Q: The target is a DinB family protein from a Thorarchaeota archaeon.

Target sequence: MVTIASVLLDGFTHEAKQVRVVIEATQGVDPKFQAKQGMRTLVQLSNHLAQSPQMDLAVLLGEIAKPEQAQAMEKKLNRDSLPDILKVFDQGVDSVSKYVKKLTDKEILDPKVKPFYEQGPPKRWVDYLQELTTHMAMHKMQLWMYLKLAGKQVDMMTYYGVKH

Starting nanobody sequence: QVQLVESGGGVVQAGGSLRLSCAASGSNYVIIAMAWYRQAPGNVRRLVAAITSEFGIINYEDSVRGRFTISRDNAENTVSLQMNSLKPEDTAIYYCNVRHRKKGGYEQEESWGQGTQVTVSS

Modelled complex:
Amino acid sequence: MVTIASVLLDGFTHEAKQVRVVIEATQGVDPKFQAKQGMRTLVQLSNHLAQSPQMDLAVLLGEIAKPEQAQAMEKKLNRDSLPDILKVFDQGVDSVSKYVKKLTDKEILDPKVKPFYEQGPPKRWVDYLQELTTHMAMHKMQLWMYLKLAGKQVDMMTYYGVKH
Amino acid sequence: QVQLVESGGGVVQAGGSLRLSCAASGSNYVIIAMAWYRQAPGNVRRLVAAITSEFGIINYEDSVRGRFTISRDNAENTVSLQMNSLKPEDTAIYYCNVRHRKKGGYEQEESWGQGTQVTVSS
């Protein structure tokens, strides 16, 4: 039976596979590369993207309840090497998938989710879960552009998760 | 209605160890995080360590980092604090804290234990 959770997870995991390829493509690129002064370095952006699945869910669950806690978790999840960054990403994708898979259609549609940044009334899981996918996609595009600017031979096939 | 049962306090010499434990019980609540706070005489209650339920996000007060270890058992809703290399400055009443919400609700609430005395002598 098709559930709302299964549809959301299909999109999330499809995007996550593509994201993983773009993170892998940072291999051999200068980790200190910046697109412009004041922007993240390549390694900072790679870490931010890799952390985003579990960070986003932790905020939605109320486990991160203020910006200082998010900053602290980010520091603890930062890694220096590509294999370790990918491990953080894979663990986060798995955690999101396991949590979302357990949600019923009733739970996903019930307005009981209120992250700390939400100024209005609580919203539904469905209102936020699509944003986990778009958040990854946004930073995937950013990371792909960094690779292009840094001189790495990548194209739109790389962006869509096709290795050369 | 979350009920907290704390144990493990006592008196120990400097350099010694103690283990605190806190079990949360009740129905219709989802535990978000469990924590230990402490309050020394004449001071405000301050966070010592916290751990979250789903991701196990751990936060320590700087003065206890490397000496104290927080851990939890989600199946039994129990949090423990292993305190090693204790110093006289660690003397305080230690309080278990549970951050939770009602099942089917979104408002976060806190519940506190009665406190357990830890005294570290020179």

A: Every effect described rests on how a prediction model rates the interface, so structures and outcomes alike are computed, not measured.

Q: With the starting nanobody as the template, what does the mutation T52I do?

A: It scores far below the template. In the binder's CDR2, T52 rests against target E63 and hydrogen-bonds to it. Isoleucine has no hydroxyl to offer that glutamate, which may be why the variant cannot be placed reliably on the target.

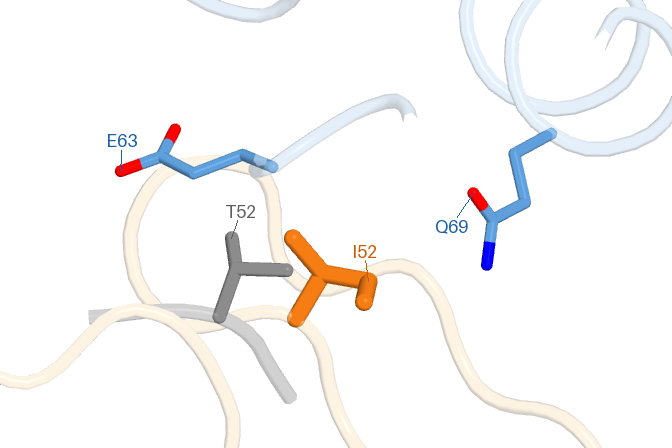
Binder mutation T52I beside target E63 and Q69, with the old side chain gray, the new one orange and target residues blue. The close-ups each come from a single predicted structure, whose polar contacts are dashed; the text counts only contacts that most of the models share.

Q: What about E54A+F55Y+G104N?

A: This is predicted to diminish binding, so the template stays. Binder E54 lies against target L61, binder F55 covers a largely nonpolar helical patch around target L57, A58 and L61, and binder G104 makes a backbone hydrogen bond to target K112. An added hydroxyl might suit that patch poorly, but the new complex is uncertain and no mutation is tested alone.

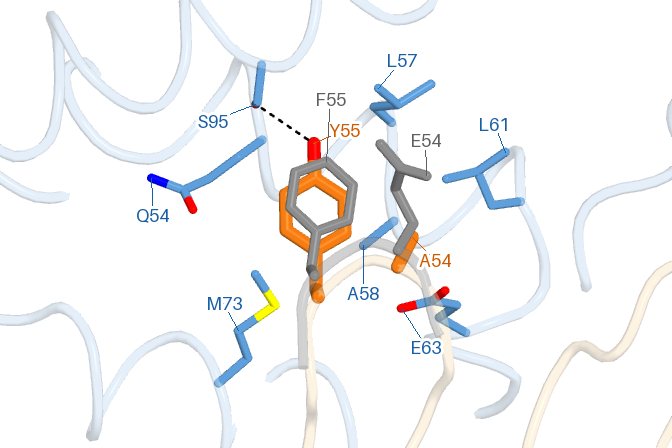
Binder mutations F55Y+E54A near target Q54, L57, A58, L61 and E63.

Q: How does T52L+G56D+Y106I fare?

A: It is expected to reduce affinity sharply, and no dependable binding geometry emerges. The binder again loses the T52 hydroxyl, gains an acid near the acidic target E63, and gives up the CDR3 ring that leans on target K114 and P122. Any of these could contribute.

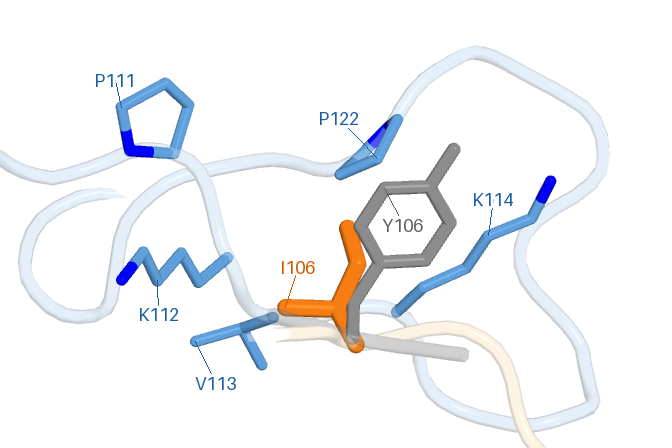
Binder mutation Y106I near target K112, K114 and P122.

Q: And N59I?

A: It scores above the template and replaces it. Binder N59 in CDR2 only grazes target K76, whereas isoleucine settles against target E68 and Q69, plausibly using the carbon portions of their side chains. Nearby, binder F55 gains contact with target M73, and binder I57 with target E63 and Q69.

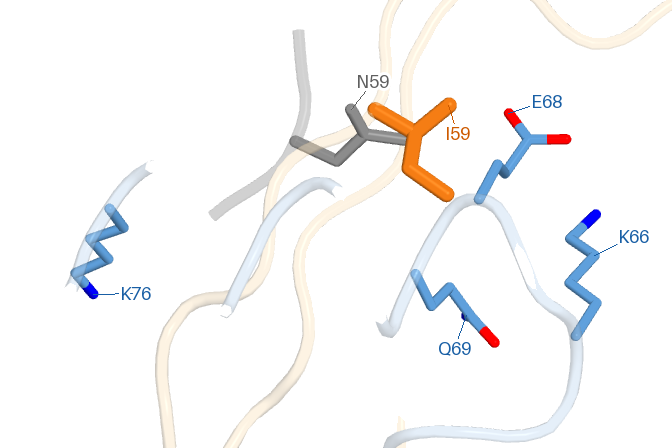
Binder mutation N59I near target K66, E68, Q69 and K76.

Q: What happens with T52G+G56F+Y106G?

A: The variant scores far below the N59I template, and its placement is unresolved. The glycines remove the side chains that meet target E63 and target K112, K114 and P122. Phenylalanine also adds bulk where binder G56 skims target E63 and K76, so lost contacts and crowding are both possible causes.

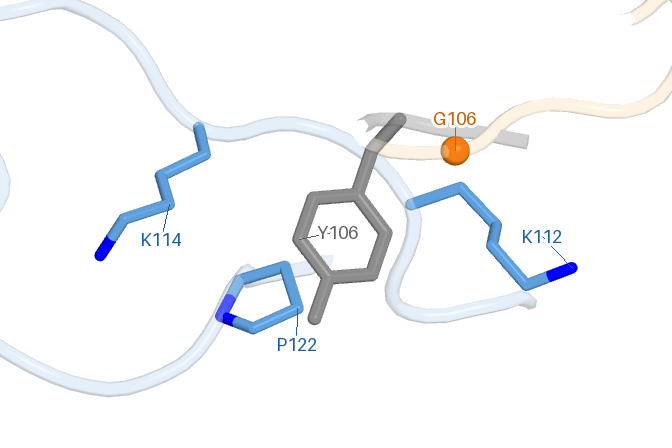
Binder mutation Y106G, overlaid on the earlier design's pose, near target K112, K114 and P122.

Q: What does I32V+E54S+F55Y do?

A: It is predicted to diminish binding greatly. Valine shortens binder I32, the CDR1 residue lying against target G62 and E63, while serine shortens the side chain facing target L61. F55Y appears in another losing set, but without a trustworthy structure or a separate trial its share is unknown.

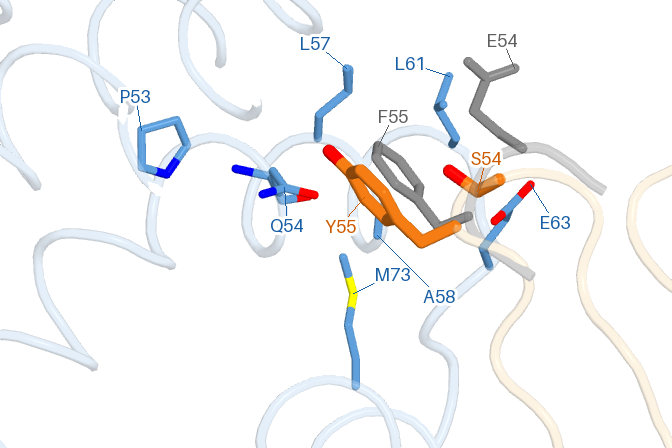
Binder mutations F55Y+E54S, overlaid on the earlier design's pose, near target L57, A58, L61 and E63.

Q: How about E54Y+G104S+E107R?

A: This set is expected to enhance affinity and becomes the template. Where binder E54 leans only on target L61, Y54 spreads across target L57, L61, S95 and Y99. It keeps the backbone hydrogen bond to target E63 and adds a bond to the backbone of target S95. An aromatic ring with a polar tip seems well suited to this surface, though the trial does not isolate it.

In CDR3, binder S104 only brushes target K112, binder K103 takes over the backbone bond there, and binder R107, like the glutamate before it, makes no lasting contact. Binder I58 gains a backbone bond to target K76, while the extra F55 and I57 contacts that came with N59I disappear.

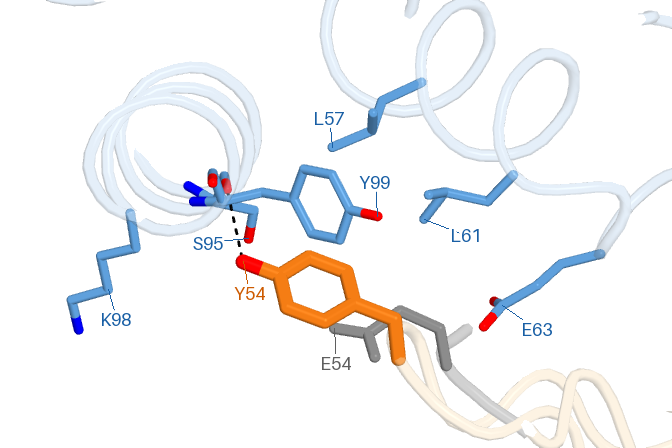
Binder mutation E54Y near target L57, L61, S95 and Y99.

Q: What comes of I32L+Y54T+G105N?

A: It scores far below the new template, with no clear docking arrangement. Threonine is probably too short to span the helical surface under binder Y54. Leucine also reshapes the side chain facing target G62 and E63, and asparagine replaces a flexible glycine near target K112, so the cause may be shared.

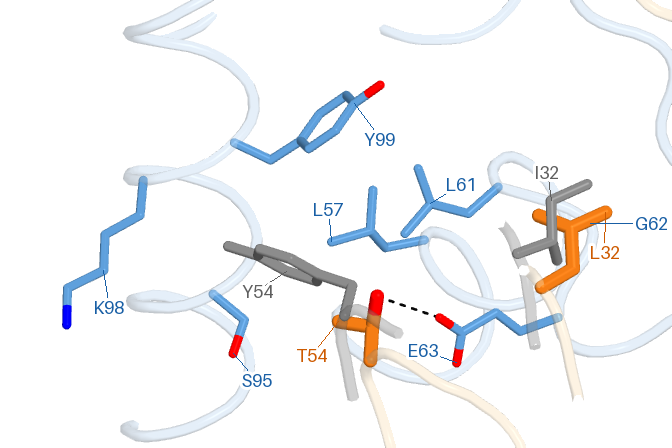
Binder mutations Y54T+I32L near target L57, L61, G62, E63 and Y99.

Q: And I32E+F55V+G105E?

A: These are expected to reduce affinity substantially. Glutamate at binder position 32 could repel target E63, and valine would cover less of the patch around target L57 and A58 than binder F55 does. Binder G105 has little contact to lose. The variant's structure is too uncertain to confirm either explanation.

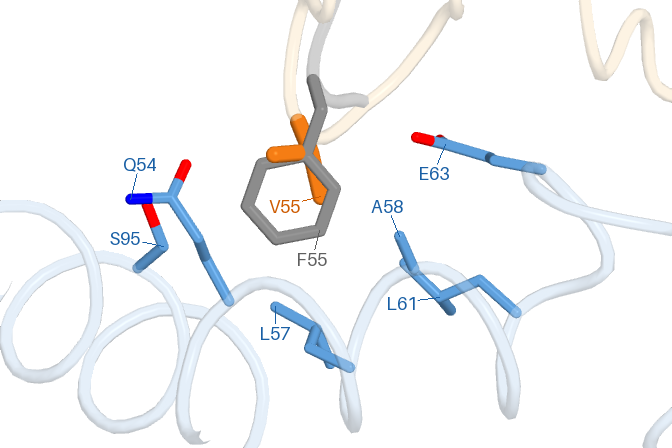
Binder mutation F55V near target Q54, L57, A58, L61 and S95.

Q: What is the effect of Y54G?

A: On its own, it is predicted to diminish binding severely. Glycine keeps the backbone bond to target E63 but loses the contacts with target L57, L61, S95 and Y99. The neighbours shift too: binder S53 and I58 lose their backbone bonds to the target, and binder F55 leaves target L61 for E63 and M73. This suggests that the tyrosine both grips the target and positions CDR2.

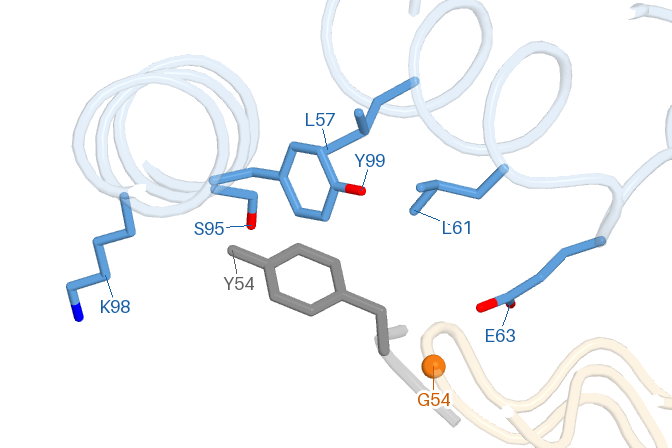
Binder mutation Y54G near target L57, L61, E63, S95 and Y99.

Q: How does I32Q+G56L+K103W compare?

A: It scores far below the template. Binder Q32 trades isoleucine's close fit against target G62 and E63 for a hydrogen bond to the backbone of target L61. Binder L56 makes only glancing contact, and binder W103 keeps the backbone bond to target K112. CDR2 gains some contacts, but binder I58 loses its bond to target K76. The gains apparently fail to offset the losses.

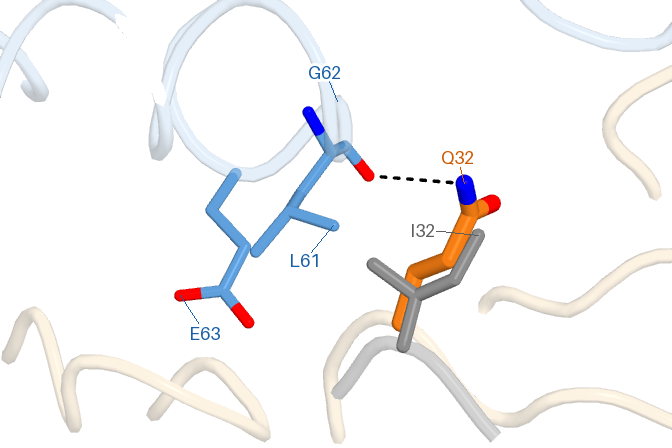
Binder mutation I32Q near target L61, G62 and E63.

Q: What about Y54K+I57Y+R99Y?

A: The combination is expected to reduce affinity markedly, and the binder finds no convincing position. Lysine puts a charge where the Y54 ring meets the target's leucines. Tyrosine may be too bulky where binder I57 meets target I64 and M73, and replacing binder R99 removes the arginine that bonds to the backbone of target G62.

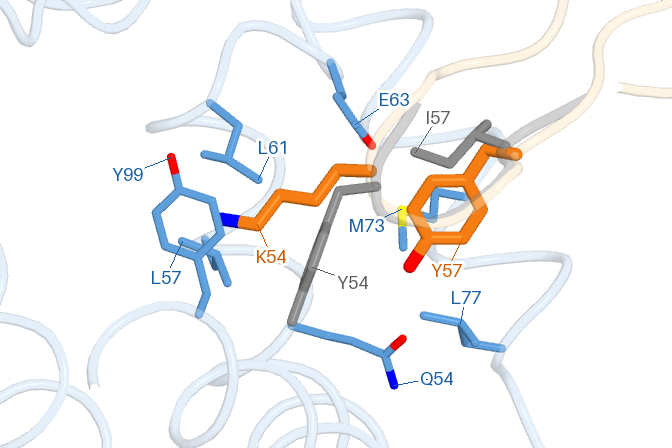
Binder mutations Y54K+I57Y, overlaid on the earlier design's pose, near target L57, L61, M73 and Y99.

Q: What does G56N+I58L+I59N do?

A: It is predicted to boost binding and is carried forward as the template. Binder N56 skims target E63 as glycine does, and binder L58 keeps the backbone bond to target K76. Binder I59, by now only grazing target Q69, reverts to an asparagine with no persistent contact. These contacts do not explain the gain.

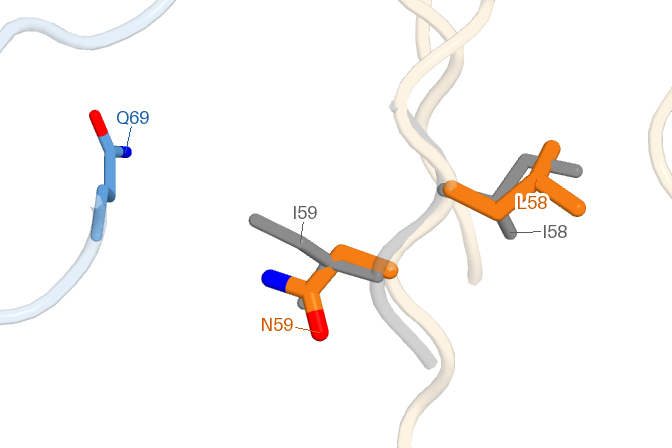
Binder mutations I58L+I59N near target Q69.

Q: And Y54Q+N56E+Q108L?

A: This scores far below the updated template and yields no reliable complex. Glutamine lacks the broad ring of binder Y54, and glutamate at binder position 56 may repel target E63. Binder Q108 only brushes target G62, but its mutation cannot be ruled out as a cause.

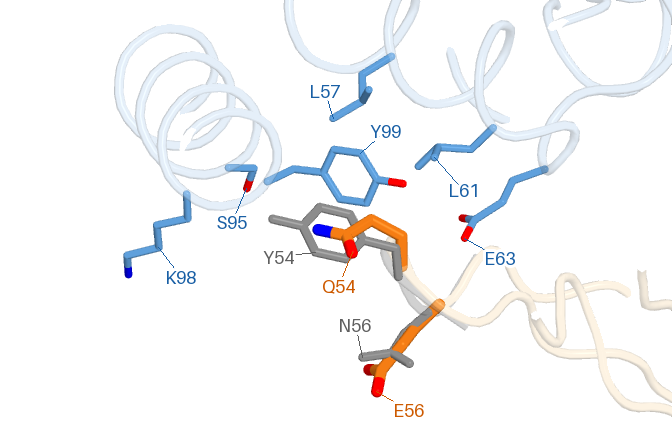
Binder mutations Y54Q+N56E near target L57, L61, E63, S95 and Y99.

Q: How does I32L+T52R+S104T turn out?

A: It is predicted to diminish binding greatly, leaving the placement in doubt. Arginine might seem a natural partner for target E63, but it may not fit where the compact binder T52 does. The accompanying mutations, beside target G62 and K112, prevent a firm attribution.

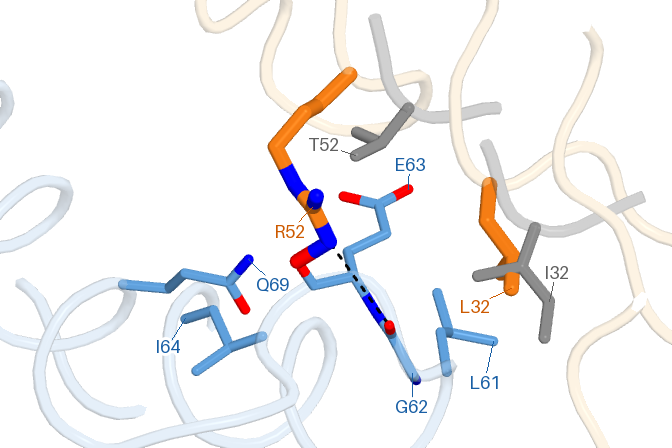
Binder mutations I32L+T52R near target L61, G62, E63 and I64.

Q: Which design is best overall?

A: The template carrying E54Y+G56N+I58L+G104S+E107R, with position 59 back to asparagine. It scores far above the start, and its interface is predicted with confidence.

Final sequence: QVQLVESGGGVVQAGGSLRLSCAASGSNYVIIAMAWYRQAPGNVRRLVAAITSYFNILNYEDSVRGRFTISRDNAENTVSLQMNSLKPEDTAIYYCNVRHRKKSGYRQEESWGQGTQVTVSS

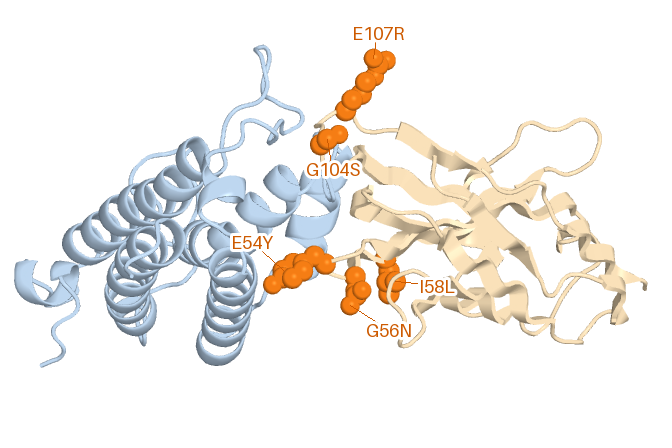
The whole final complex, with the target pale blue, the binder pale orange and side chains that differ from the start as orange spheres.

Q: What does this target want from a binder?

A: The predictions favor an interface led by CDR2, with aromatic rings on the target's helices. Binder Y54 covers target L57, L61, S95 and Y99 and bonds to the backbone of the latter two, while binder F55 sits alongside on target Q54, L57, A58, L61 and S95. At the target's G62 and E63 loop, they favor a small hydrogen-bonding side chain at binder position 52, backbone bonds from positions 53 to 55, a branched nonpolar I32 and the hydrogen-bond donor R99. Nonpolar binder I57 against target I64 and M73, the backbone bond from binder L58 to target K76, and aromatic binder Y106 against target K112, K114 and P122 complete the interface.

The clearest things to avoid, each supported by a single mutation, are losing the binder's T52 hydroxyl and removing its Y54 side chain. More tentatively, since the evidence comes from combined mutations, the predictions favor keeping binder I32 and F55 and adding no acidic side chains beside target E63.